# A Nanobody Against an ABM Domain-Containing Protein

The target was an ABM domain-containing protein, possibly represented here by a single domain.

Target sequence: MFAVVYRWRVRPGKEQLLVDGWHRVTVAIHQECGSYGSRLHKADDGTWVAYARWPDRETREKCGTPDPEGEAMMREAIAEYFPETRLTLVDDLLAEPETD

Starting nanobody sequence: QVQLVESGGGSVQAGGSLRLSCAASGSILLFSVVGWFRQAPGKEREGVAALRVGSGKAYYADSVKGRFTVSLDNAKNTVYLQMNSLKPEDTALYYCAANYWFFSRVLEEDAYFYWGQGTQVTVSA

The two are predicted to dock like this:
Amino acid sequence: MFAVVYRWRVRPGKEQLLVDGWHRVTVAIHQECGSYGSRLHKADDGTWVAYARWPDRETREKCGTPDPEGEAMMREAIAEYFPETRLTLVDDLLAEPETD
Amino acid sequence: QVQLVESGGGSVQAGGSLRLSCAASGSILLFSVVGWFRQAPGKEREGVAALRVGSGKAYYADSVKGRFTVSLDNAKNTVYLQMNSLKPEDTALYYCAANYWFFSRVLEEDAYFYWGQGTQVTVSA
Repeated sequence: MFAVVYRWRVRPGKEQLLVDGWHRVTVAIHQECGSYGSRLHKADDGTWVAYARWPDRETREKCGTPDPEGEAMMREAIAEYFPETRLTLVDDLLAEPETD
Repeated sequence: QVQLVESGGGSVQAGGSLRLSCAASGSILLFSVVGWFRQAPGKEREGVAALRVGSGKAYYADSVKGRFTVSLDNAKNTVYLQMNSLKPEDTALYYCAANYWFFSRVLEEDAYFYWGQGTQVTVSA
């Protein structure tokens, strides 16, 4: 299991555009490259943080850019980019929320 | 704060070669993409070459294919643009650019957030 954390600042008023663009990109790379999806967060400091999962580094490195429209939406929405953080899973202790 | 610095520009005769360097203040491996752009007097800045850092895939404008090569030297923390068979129309101010996200239209300026100051290349007939 390989994961990547992305961090961005979003242009004022373009927050939904980032959400929609990232949604499109996540769906496309899952369908075409076999990624394990992502979670997009808004952090308390006003930055936006995405956690994306992959089976391995090689699968991610081979993935192209299958949704140019989603990319264009992200490019319009993002004011500032930060270095990605690459993560190797060491221990997975996440629990699913309980349902009644 | 990321800084990009170009070097290696200069004057050469047509048919000659130059190698440009782009150094980053942080690790260049953290970028997703590094690109080279140029601006000739009176013209718009245009994408010349780009390198997707993770995969090593290179992209070139049609006008430079077969003559220019982009590469990465990880040990020296440097991206190079090798320019061979230079022509007078290659005369321009050359810029290094980078971003932490790879966009598919990789030779367009808006794919890049970080820019160097440029290095001059002059090719005489």

The target's site combined strands bearing Y6, W8 and Y81 with helices bearing W22, E71, M74 and R75, offering both nonpolar and charged surface. The nanobody engaged it mainly through its third binding loop, CDR3. Numbering is sequential along each chain and follows no antibody scheme. All structures and binding effects were computed, not measured, and may be mistaken.

Each mutant was made from and compared with the parent, the best design up to that point.

## 1. S32K, R52K and D110N

Binder S32 grazed target E84, R52 hydrogen-bonded to the backbone of target C63, and D110 formed a salt bridge with target R75. The substitutions were predicted to weaken binding greatly. No reliable pose emerged; losing the salt bridge may have contributed, but the three effects could not be separated.

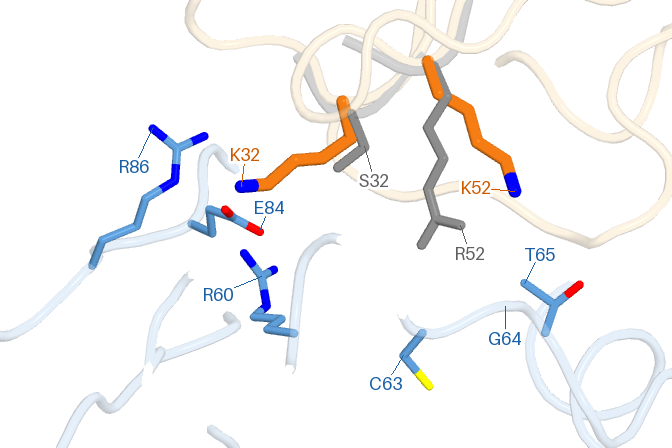
R52K and S32K on the parent's pose, with old side chains gray, new ones orange, and target residues, including C63 and E84, blue. Only one of the repeated predictions is pictured each time, with dashes for its possible hydrogen bonds; some don't hold up in repeat predictions, and the text doesn't count them.

## 2. N99I and F103Q

In CDR3, N99 rested against target Y81, while F103 lay against target E71, R75 and Y81. Predicted binding weakened sharply, and the mutant could not be placed with confidence. Removing the aromatic ring was a plausible cause, although the branched isoleucine might also have fitted poorly.

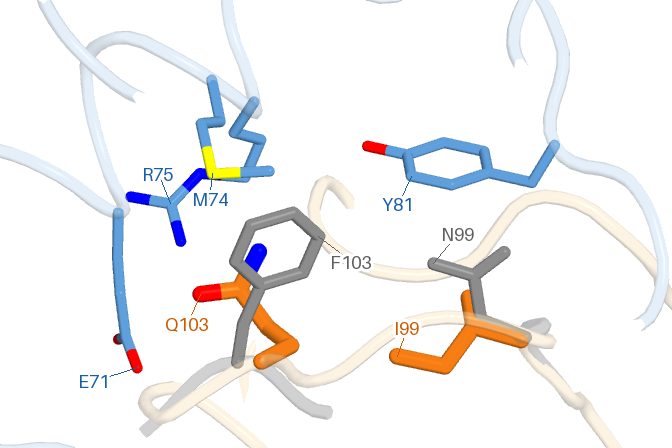
F103Q and N99I on the parent's pose, with target E71, M74, R75 and Y81.

## 3. Y100A, S104M and D110I

Binder Y100 covered target Y81, F82 and P83; S104 hydrogen-bonded to target E71 through both backbone and side chain; D110 paired with target R75. This mutant was predicted to bind far more weakly. Its pose was uncertain, perhaps because a ring, a hydroxyl and a charge had disappeared together.

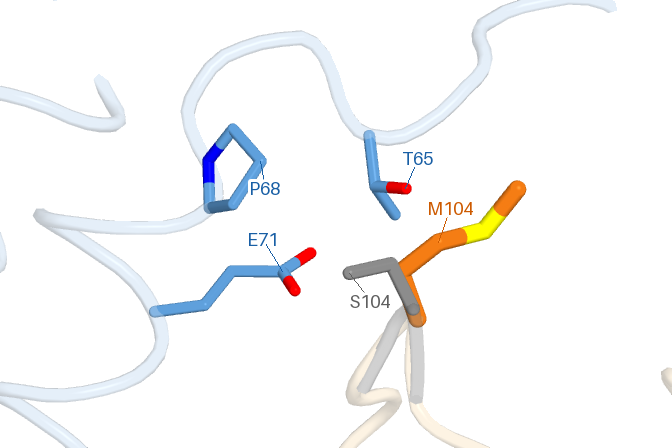
S104M on the parent's pose, with target T65, P68 and E71.

## 4. W101M

W101 of CDR3 sat against a hydrophobic cluster of target Y6, W8, W22, M74 and Y81. Methionine was predicted to strengthen binding greatly, and this mutant became the parent.

M101 kept those partners except Y6, and binder S32 gained a hydrogen bond to target E84. A slimmer, flexible side chain probably suited the cluster better than the rigid indole, letting the nanobody settle while still covering nonpolar surface.

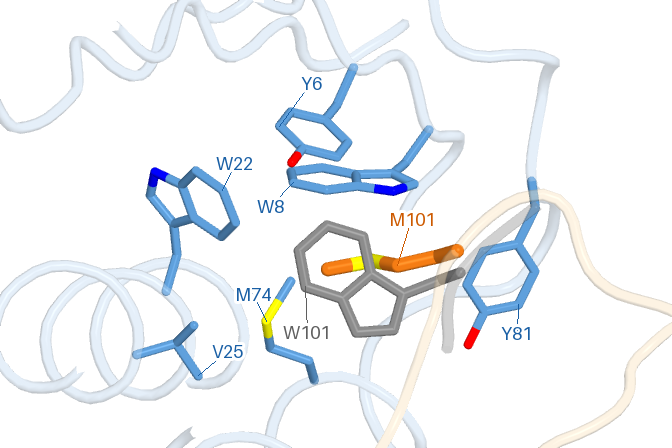
W101M among target Y6, W8, W22, M74 and Y81.

## 5. S55N and S104R

S55 of CDR2 touched target E61 and made a backbone hydrogen bond to it, while binder S104 bonded to target E71. The pair of substitutions was predicted to weaken binding severely, leaving no dependable pose. Although arginine could complement glutamate in charge, it may have been too large for the serine's space.

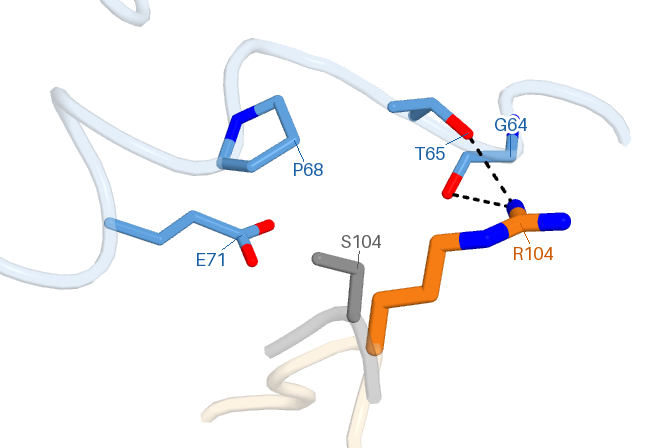
S104R with target G64, T65, P68 and E71.

## 6. S55Y, Y100H and S104A

Binder S55 and S104 bonded to target E61 and E71, respectively, and Y100 lay across target Y81 to P83. Binding was predicted to be much weaker, with no clear placement. Alanine could not replace the hydroxyl's bond to E71, though either accompanying substitution could also have been costly.

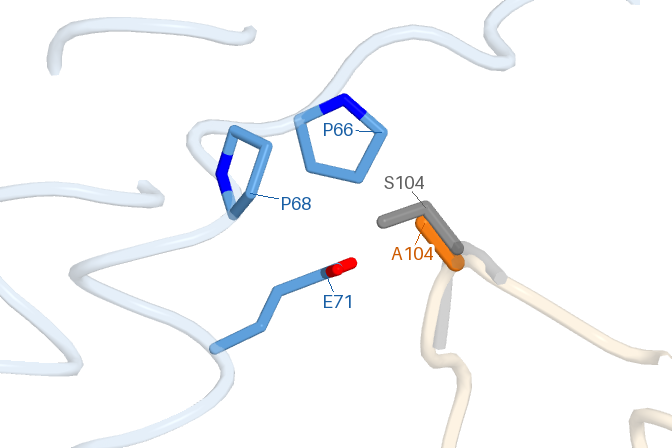
S104A on the parent's pose, with target P66, P68 and E71.

## 7. S55A and D110E

Binder S55 met target E61, and D110 held its salt bridge to target R75. Together the substitutions were predicted to strengthen binding, and both were carried forward.

A55 still touched E61 but lacked the hydrogen bond. E110 lay against R75 with a backbone hydrogen bond in place of the salt bridge. These contacts did not readily explain the gain, and neither substitution was tested alone.

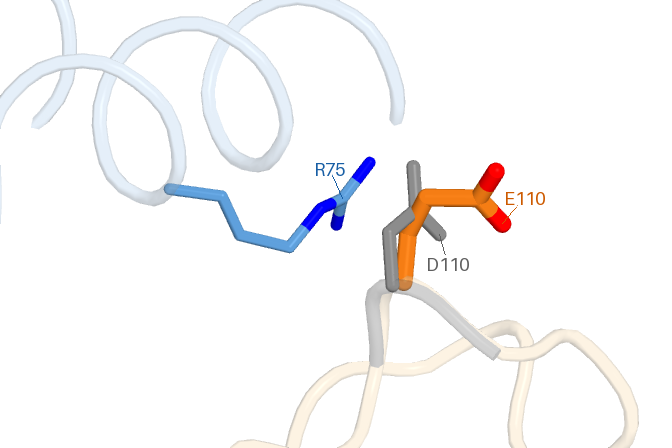
D110E beside target R75.

## 8. N99L, S104H and Y114M

Binder N99 contacted target Y81, which Y114 only brushed; S104 touched target T65 and bonded to E71. A large weakening of binding was predicted, and the pose was unresolved. An imidazole ring may have crowded the serine's position, although the other substitutions clouded that reading.

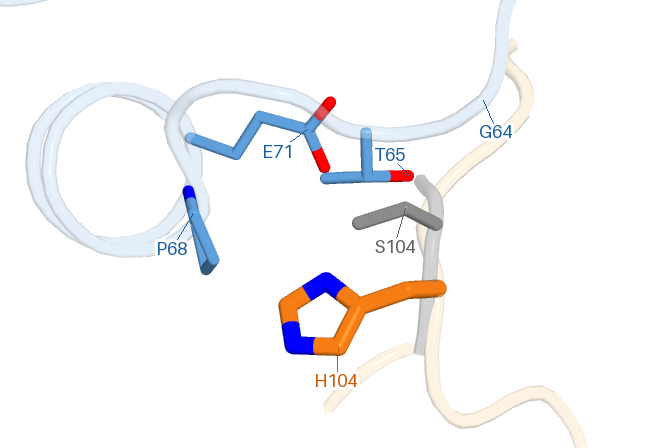
S104H with target G64, T65, P68 and E71.

## 9. Y114R

Y114, at the end of CDR3, made only glancing contact with target Y81. Arginine there was predicted to weaken binding greatly. It found no lasting partner, while binder N99 lost contact with target Y81 and M101 with target M74. The tyrosine may therefore have supported the loop's shape.

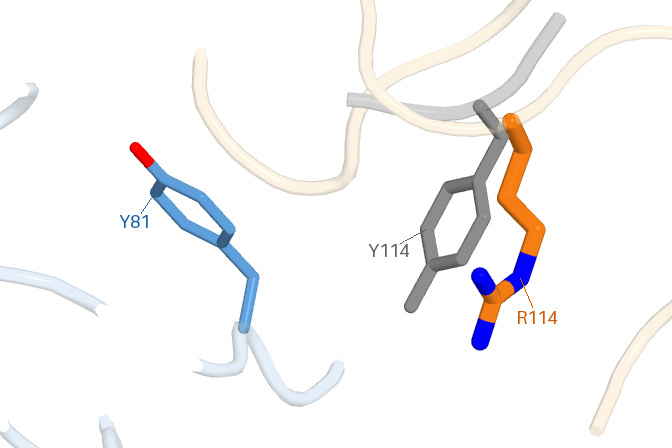
Y114R beside target Y81.

## 10. R52Y

In this parent, R52 of CDR2 lay near target R60, another positive charge. The substitution was predicted to weaken binding. Tyrosine removed the apparent repulsion but merely skimmed target E61, and the contacts left the loss unexplained.

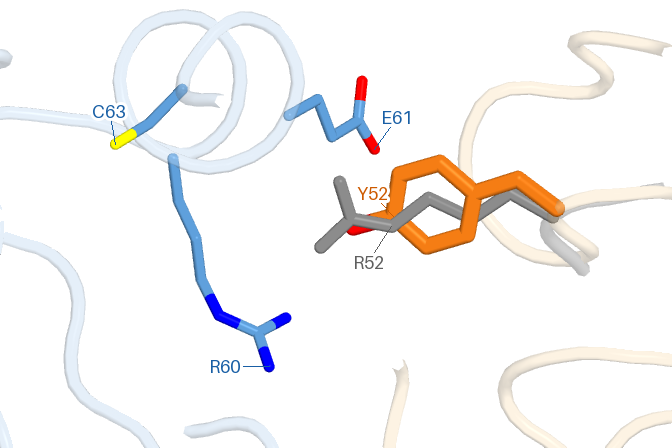
R52Y with target R60, E61 and C63.

## 11. L29S, G54A and F113K

L29 of CDR1 grazed target R86, G54 of CDR2 had no steady partner, and F113 of CDR3 rested on target A79 and Y81. Predicted binding strengthened, and all three substitutions passed into the parent.

S29 made no persistent contact, whereas A54 reached R86. K113 stayed against Y81 and hydrogen-bonded to the A79 backbone, despite the nearby positive charge of target R11. Binder R52 also regained its bond to target C63. The added packing and hydrogen bonds may have helped, but no single substitution could be credited.

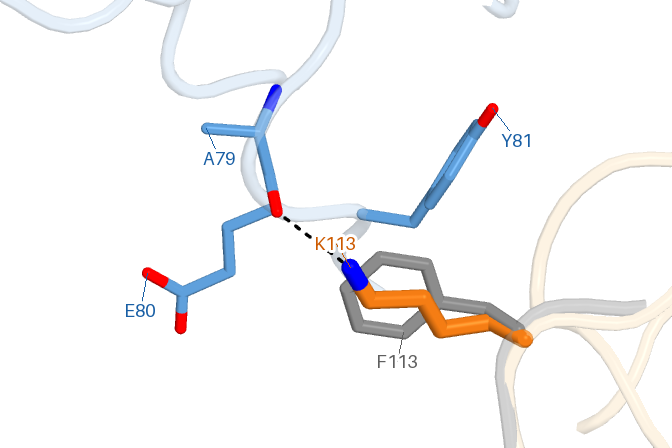
F113K with target A79, E80 and Y81.

## 12. A54N and F103R

Binder A54 touched target R86, and F103 lay among target E71, R75 and Y81. These substitutions were predicted to weaken binding drastically, and no trustworthy pose remained. Arginine may have been a poor replacement for a nonpolar ring beside positive R75, though A54N could have shared responsibility.

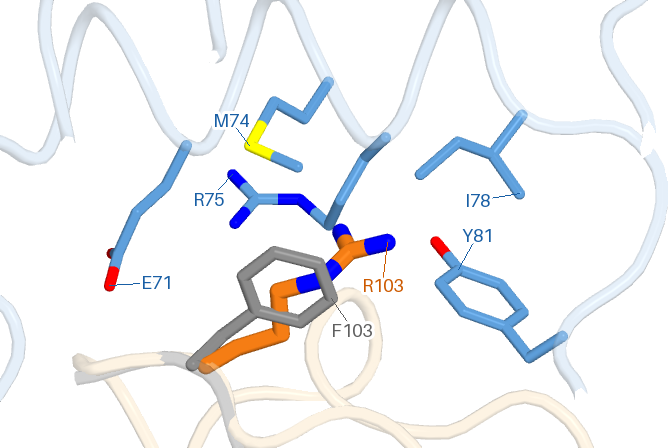
F103R on the parent's pose, with target E71, M74, R75 and Y81.

## 13. R52W and R105W

Binder R52 bonded to the target's C63 backbone near R60, and R105 of CDR3 touched target P68. Predicted binding was essentially unchanged, so the parent was retained.

W52 lay against target R60, E61 and G64. W105 spread over target P68, E71, A72 and R75, hydrogen-bonding to E71 and the P68 backbone. Meanwhile the C63 bond disappeared, and binder M101 lost a contact with target Y6 that the parent had recovered. Gains and losses may have cancelled.

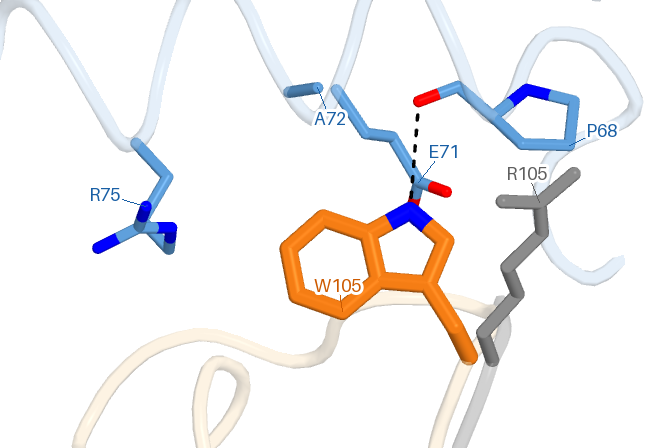
R105W with target P68, E71, A72 and R75.

## 14. N99H and E110D

Binder N99 now only brushed target Y81, while E110 leaned on target R75. Much weaker binding was predicted, without a settled pose. Because earlier parents had accommodated aspartate at 110, histidine was the likelier cause, although this was not isolated.

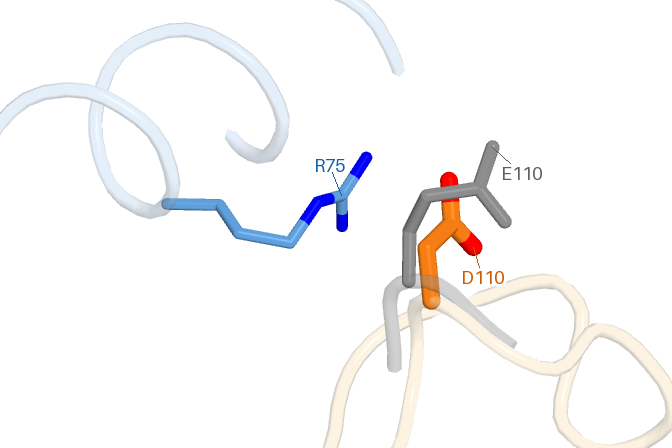
E110D beside target R75.

## 15. Y100L

The ring of binder Y100 spanned target Y81, F82 and P83. Leucine was predicted to weaken binding. It touched the same residues, suggesting that a flat aromatic face matched this surface better than a branched aliphatic chain.

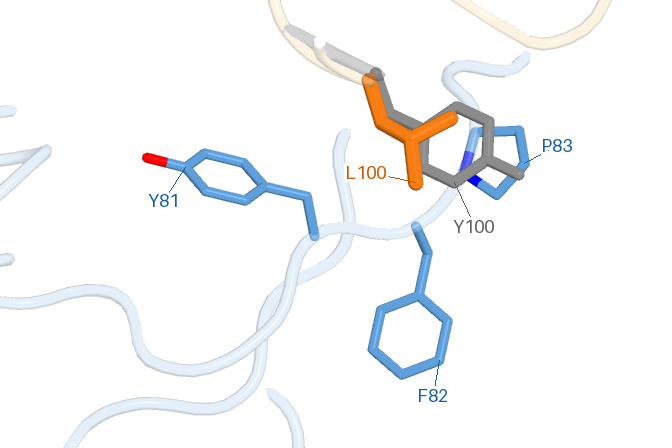
Y100L with target Y81, F82 and P83.

## 16. F103Q

Binder F103 still nestled against target E71, R75 and Y81. Glutamine alone was predicted to weaken binding greatly, and no convincing pose was found. A polar amide probably could not reproduce the ring's packing, consistent with mutants 2 and 12.

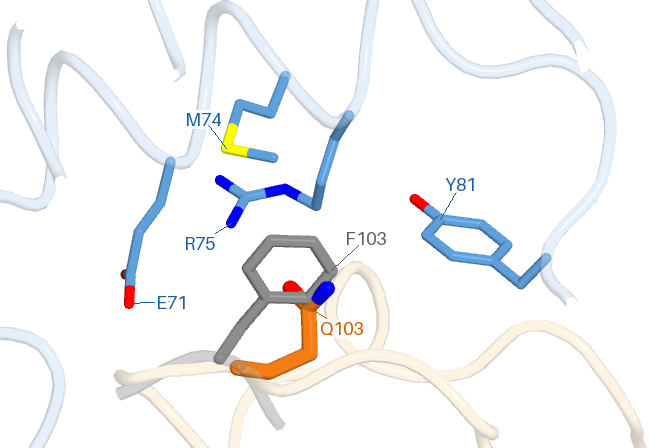
F103Q on the parent's pose, with target E71, M74, R75 and Y81.

## The resulting design and its lessons

The best design was mutant 11, carrying L29S, G54A, S55A, W101M, D110E and F113K. It was predicted to bind far more strongly than the starting nanobody, with a confidently modelled interface.

Final sequence: QVQLVESGGGSVQAGGSLRLSCAASGSISLFSVVGWFRQAPGKEREGVAALRVAAGKAYYADSVKGRFTVSLDNAKNTVYLQMNSLKPEDTALYYCAANYMFFSRVLEEEAYKYWGQGTQVTVSA

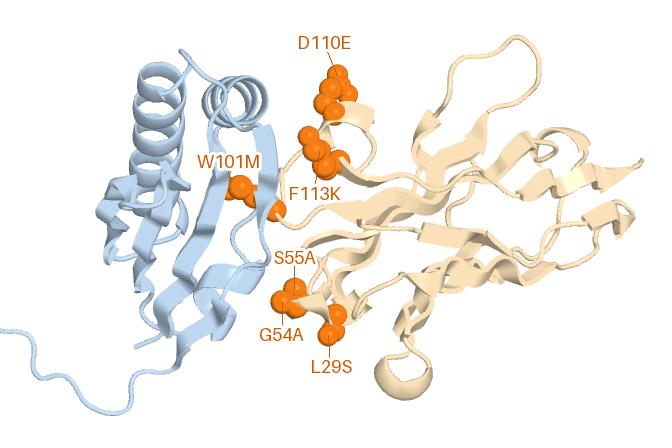
The final complex, with the target pale blue, the binder pale orange and side chains that differ from the start as orange spheres.

The predictions favored an interface carried by CDR3 around target Y81. They preferred flexible, hydrophobic methionine at binder position 101 for the cluster containing target W8 and M74, flanked by tyrosine at 100 and phenylalanine at 103. Small, hydrogen-bonding serine at 104 appeared to suit target E71, and asparagine at 99 seemed worth keeping, although neither was replaced alone.

At the periphery, the predictions favored keeping binder R52 and Y114. Alanines at 54 and 55, glutamate at 110 and lysine at 113 were supported only in combinations. The choices to avoid were polar or charged residues at 103, leucine at 100, arginine at 114 and, more tentatively, added bulk or a missing hydroxyl at 104. Enlarging the contact surface with tryptophans at 52 and 105 brought no predicted benefit.